The starting design is a 76-residue minibinder that lays two helices against its target, a DUF1127 domain-containing protein from Paracoccaceae.

Target sequence: MTIVTDFNVTTPSFGAALTARWTALREQMAKRALYRKTLSELQCLTGRELADLGIHRSAIRGIAYEAAFGE

Starting design: SKEERRRARRILKHVRAPYVVQVKKSEARLARLLAKAEKEGASPEILAKIAKVKRKIRDSKKFLAQLEKRIEELGA

All structures and binding outcomes here are computed predictions, and none has been measured in an experiment.

On the binder's first helix, I11 rests against target E41 and L45, L12 against target L53, and V15 against target L42, while H14 forms a hydrogen bond with target E41. Further along, binder P18 meets target L34 and A67, and binder Y19 lies on target E66 and A67. Binder Q22 touches target G70 and hydrogen-bonds to the backbone of target E71.

On the binder's second helix, F63 covers target I55 and I63, L67 meets target L53, and R70 lies along target D52 and L53. Salt bridges join binder K56 to target E66 and binder R70 to target D52. Every edit below is made in the binder.

## Mutant 1: F63N

Problem: What happens when F63N replaces an aromatic ring on the second helix with a small amide?

Solution: Predicted binding is far weaker than for the starting design. Binder F63 covers the hydrophobic target residues I55 and I63, whereas the mutant cannot be placed reliably on the target. Asparagine is probably too short and polar for this patch, and the edit is dropped.

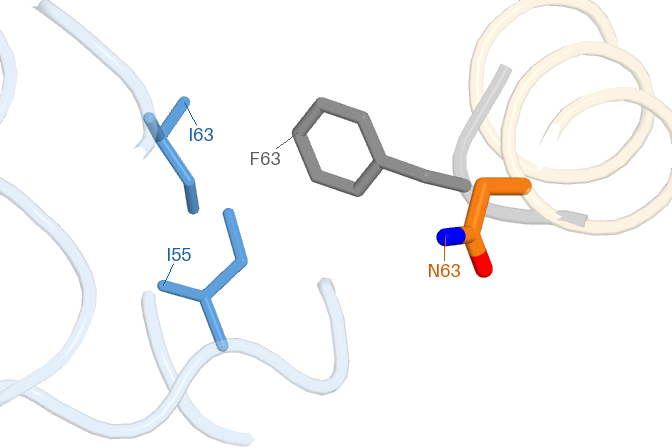
F63N is shown beside target I55 and I63, with the old side chain in gray, the new one in orange and target residues in blue. Throughout, dashed lines are the polar contacts of just the one model drawn; the text goes by what most predictions agree on, which may be fewer bonds.

## Mutant 2: P18V

Problem: P18V exchanges a proline in the first helix for valine. How does the design fare?

Solution: Predicted binding is essentially unchanged. Valine touches target L34 and A67 as proline does, suggesting that a compact hydrocarbon of similar size can stand in. Nearby, binder H14 trades its hydrogen bond with target E41 for one with target T38, against which it also rests. The starting design remains the best design so far.

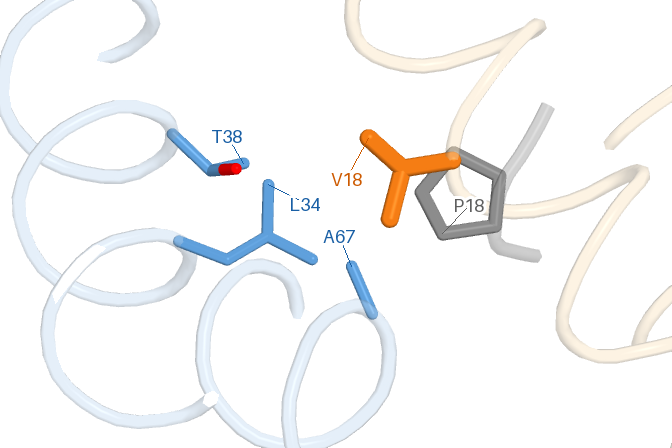
P18V is shown with target L34, T38 and A67.

## Mutant 3: F63V

Problem: F63V keeps this second-helix position hydrophobic but makes it smaller. What follows?

Solution: The mutant is a much poorer predicted binder. Its position on the target becomes uncertain, plausibly because valine cannot span target I55 and I63 as the ring does. Hydrophobic character alone seems insufficient, and phenylalanine stays.

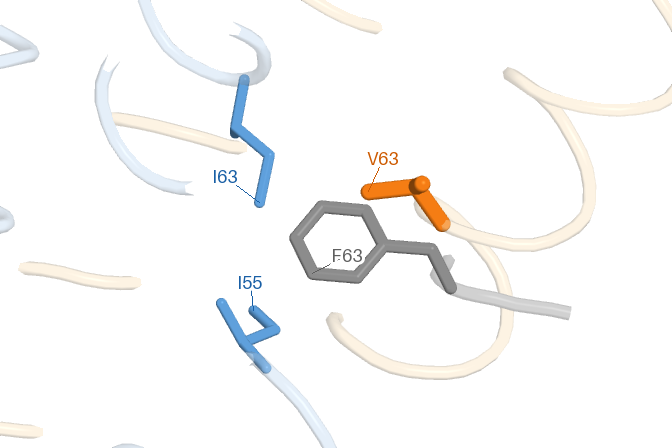
F63V appears next to target I55 and I63.

## Mutant 4: F63M

Problem: How does a long, flexible, nonpolar side chain, introduced by F63M, compare with the ring?

Solution: The modelled interface deteriorates sharply, and no dependable arrangement emerges. Methionine has reach, but it may lack the broad, rigid face that phenylalanine presents to target I55 and I63. The edit is set aside.

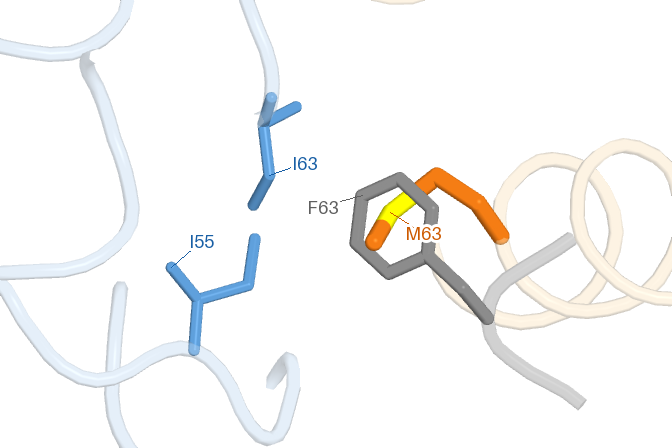
Target I55 and I63 are drawn around F63M.

## Mutant 5: Y19V

Problem: Y19V puts a short, branched side chain in place of a first-helix tyrosine. What is the effect?

Solution: The edit is predicted to diminish binding. Tyrosine lies against target E66 and A67, while the valine mutant has no trustworthy placement. Valine may be too short to reach that surface, and it is not kept.

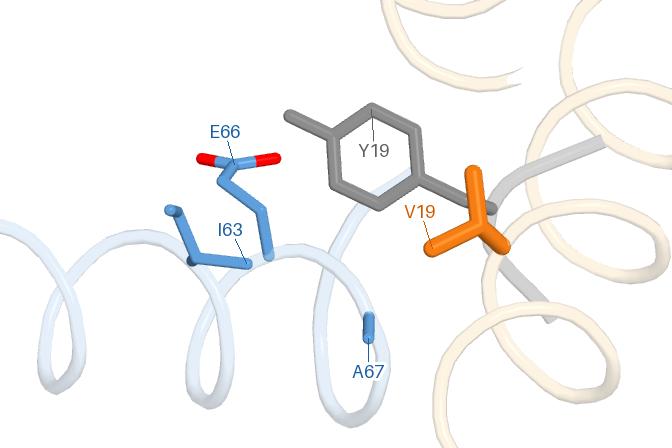
Y19V is shown with target I63, E66 and A67.

## Mutant 6: I11Y

Problem: What does I11Y do by bringing a large aromatic side chain to the first helix?

Solution: Predicted binding becomes far weaker. Isoleucine fits against target E41 and L45, and with tyrosine the complex is no longer modelled with confidence. The ring may be too bulky for this spot, so isoleucine stays.

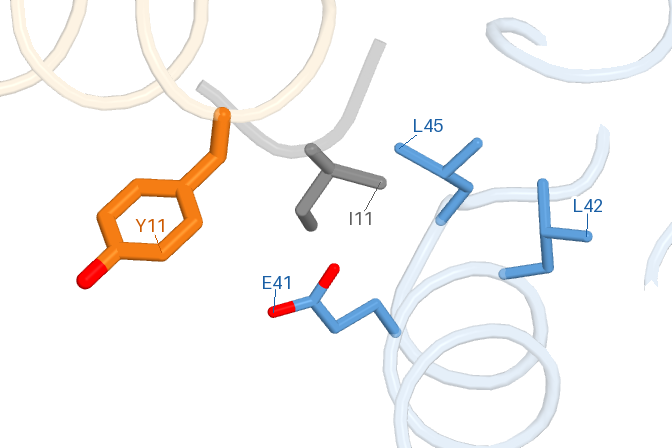
I11Y is laid onto the earlier design's pose, beside target E41, L42 and L45.

## Mutant 7: V15W

Problem: V15W swaps a small first-helix side chain for the largest one. How does the interface respond?

Solution: The modelled interface deteriorates severely. Valine sits against target L42, but the mutant finds no convincing way to dock. Tryptophan probably needs more room than the two proteins leave here, and the edit is discarded.

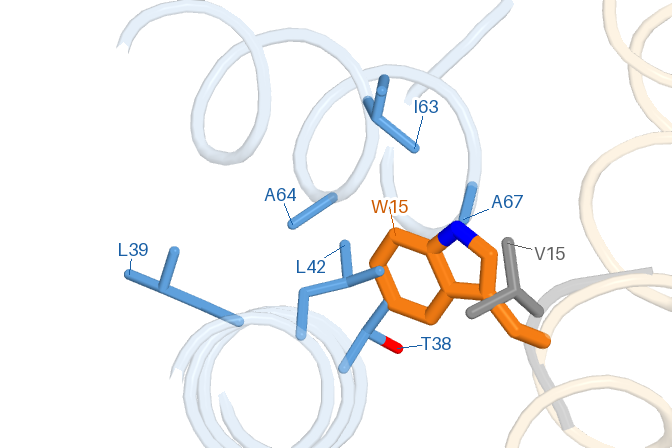
V15W is overlaid on the earlier design's pose, among target T38, L39, L42, I63, A64 and A67.

## Mutant 8: R70V

Problem: R70V removes a positive charge near the end of the second helix. What results?

Solution: This is a far poorer predicted binder. Arginine lies along target D52 and L53 and forms a salt bridge with the aspartate, whereas the mutant has no reliable placement. Valine lacks both charge and length, and either loss could matter. Arginine stays.

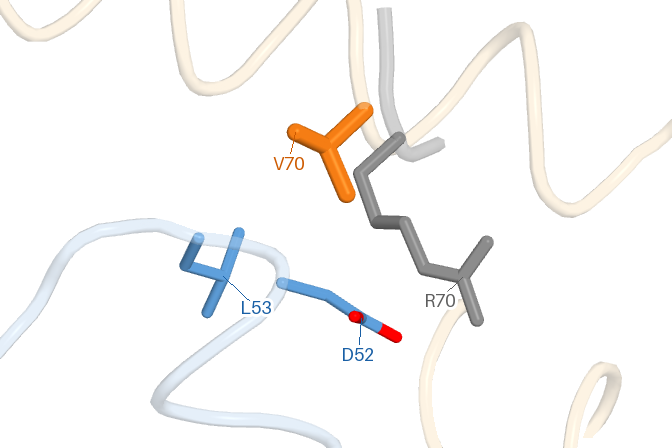
R70V appears with target D52 and L53.

## Mutant 9: R7G

Problem: What happens when R7G removes a side chain early in the first helix?

Solution: The edit is predicted to diminish binding greatly, leaving the docking uncertain. Binder R7 only grazes target C44, so the contacts do not explain the result. Glycine may destabilize the helix, or the lost charge may matter. The edit is dropped.

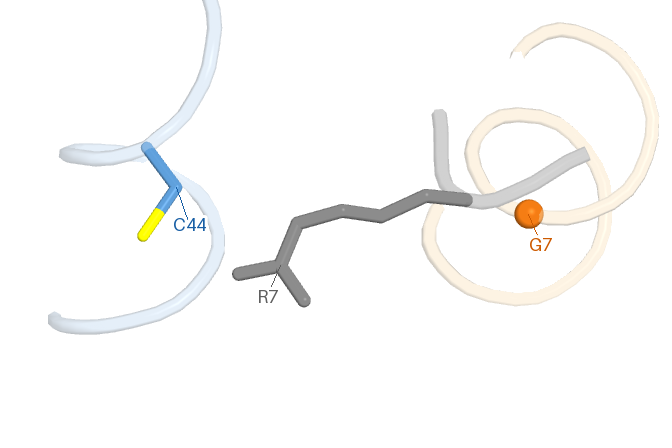
R7G is laid onto the earlier design's pose, near target C44.

## Mutant 10: Y19L

Problem: Y19L replaces the first-helix tyrosine with leucine. How does this compare with the best design so far?

Solution: The mutant is a better predicted binder. Leucine touches the same target residues, E66 and A67, so no new partner explains the gain. It may offer reach that valine lacks while fitting more easily than tyrosine. Y19L is carried forward.

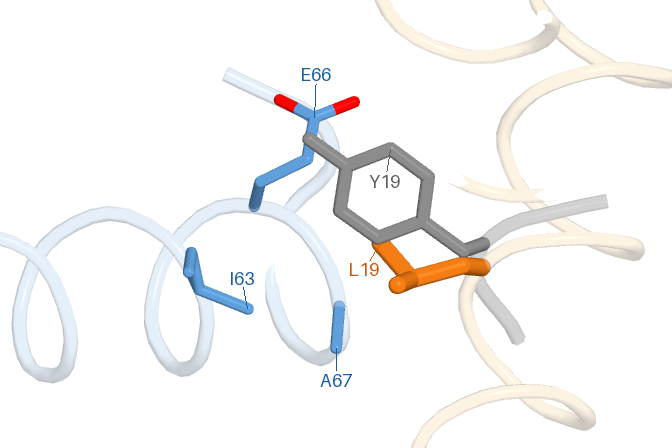
Y19L is drawn beside target I63, E66 and A67.

## Mutant 11: P18A

Problem: With Y19L in place, P18A turns the neighbouring proline into helix-friendly alanine. What is the outcome?

Solution: Predicted binding is much weaker. Proline nestles against target L34 and A67, and the alanine mutant cannot be positioned with confidence. Since valine is tolerated in the starting design, the likely cause is lost nonpolar bulk more than loss of the ring itself. Proline is retained.

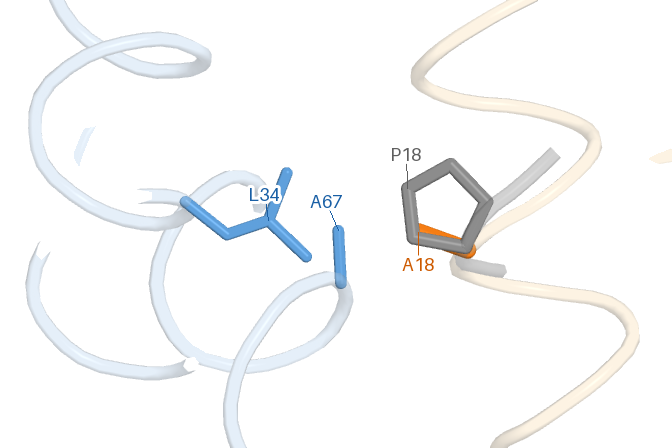
P18A is shown with target L34 and A67.

## Mutant 12: H14N

Problem: H14N exchanges a first-helix histidine for a smaller polar residue. What does that do?

Solution: The modelled interface improves. Both side chains touch target E41 and hydrogen-bond to it, so the contacts leave the gain unexplained, though the compact amide may make that bond with better geometry. The best design so far now carries H14N+Y19L.

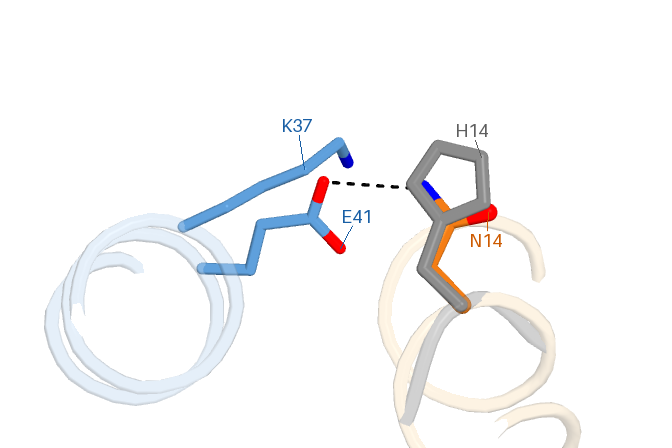
H14N appears beside target K37 and E41.

## Mutant 13: L19Y

Problem: How does L19Y, which restores tyrosine, behave alongside binder N14?

Solution: It gives a poorer predicted binder. Tyrosine keeps the contacts with target E66 and A67 and adds target I63, but binder V15 loses touch with target T38. The larger ring may shift the helix, so an added contact need not mean a better fit. Leucine stays.

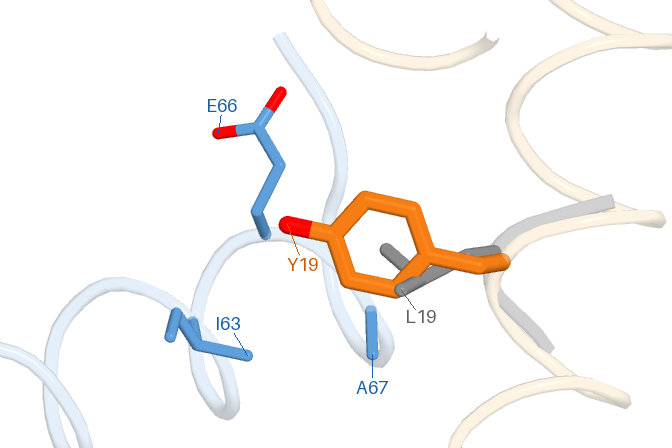
L19Y is shown with target I63, E66 and A67.

## Mutant 14: L12I

Problem: L12I moves the branch point of a first-helix side chain without changing its size. What follows?

Solution: The edit is predicted to boost binding. Isoleucine meets target L53 as leucine does, and binder A8 now rests against target E49. The altered shape may let this end of the helix settle closer. The best design so far becomes L12I+H14N+Y19L.

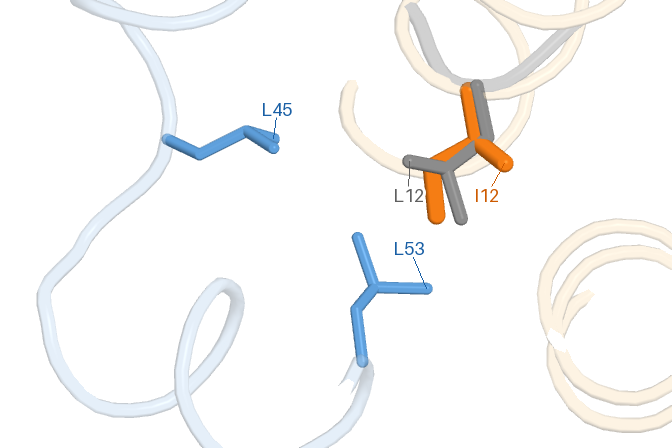
L12I is drawn with target L45 and L53.

## Mutant 15: V15L

Problem: What is the effect of V15L, which adds one carbon to a first-helix side chain?

Solution: The modelled interface deteriorates greatly. Valine touches target T38 and L42, whereas leucine keeps target L42, loses T38 and reaches I63 instead. Together with the tryptophan result, this suggests a site with little room to spare. Valine stays.

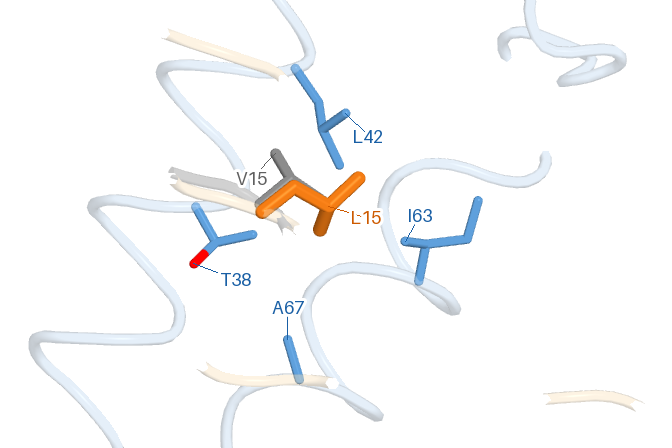
V15L appears among target T38, L42, I63 and A67.

## Mutant 16: P18A

Problem: P18A is now made in the design carrying L12I+H14N+Y19L. How does alanine fare in this setting?

Solution: Once more the mutant is a far poorer predicted binder. Without proline against target L34 and A67, no reliable complex emerges. The other edits apparently cannot make up for the smaller side chain, and proline stays.

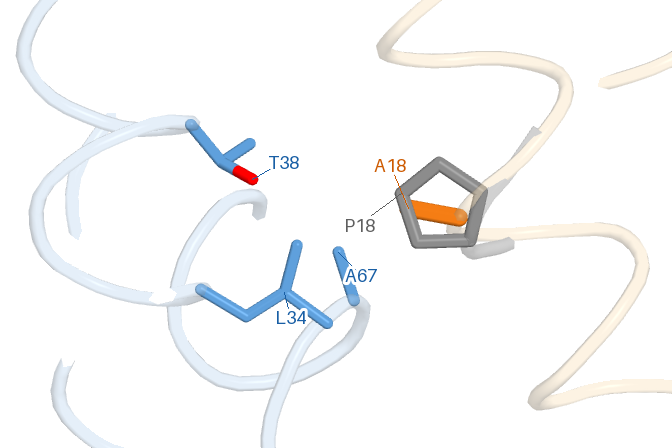
P18A is overlaid on the earlier design's pose, with target L34, T38 and A67.

## Mutant 17: V15S

Problem: V15S puts a small, hydroxyl-bearing side chain on the first helix. What happens?

Solution: Predicted binding is far weaker, and the binder's placement is uncertain. Serine probably cannot replace the nonpolar surface that valine offers target T38 and L42, and burying a hydroxyl can be costly. The edit is not kept.

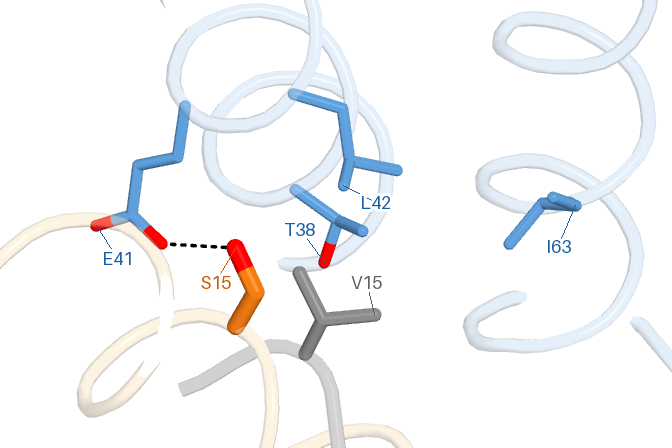
V15S is shown with target T38, E41, L42 and I63.

## The final design and what the target favors

The best design overall carries L12I+H14N+Y19L. It is a far better predicted binder than the start, and its interface is modelled with confidence.

Final design: SKEERRRARRIIKNVRAPLVVQVKKSEARLARLLAKAEKEGASPEILAKIAKVKRKIRDSKKFLAQLEKRIEELGA

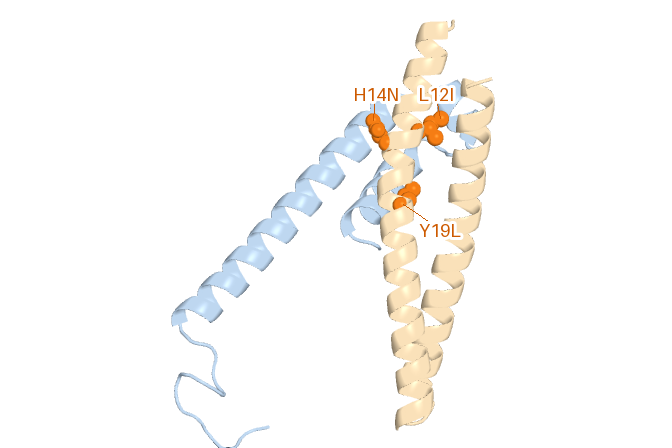
The whole final complex is shown with the target in pale blue, the binder in pale orange and the side chains that differ from the start as orange spheres.

On the binder's first helix, the predictions favor closely sized aliphatic side chains: isoleucine at 11 against target E41, C44 and L45, isoleucine at 12 against target L53, and valine at 15 against target T38 and L42. Binder position 18 suits proline against target L34 and A67, with valine comparable in the starting design, and position 19 suits leucine against target E66 and A67. At binder position 14, asparagine is preferred to histidine as the hydrogen-bond partner of target E41.

On the second helix, they favor phenylalanine at 63 over target I55 and I63, and arginine at 70 paired with target D52. Binder A8, Q22, K56 and L67 also contact the target, with K56 forming a salt bridge to target E66, but no mutant tests them.

The predictions argue against enlarging binder position 15 or making it serine, and against tyrosine at 11, alanine at 18, valine or tyrosine at 19, and glycine at 7. They also disfavor giving up the binder's ring at 63 or its long, charged side chain at 70. Shape appears to matter as much as hydrophobicity, since even similar nonpolar residues can differ widely in predicted binding.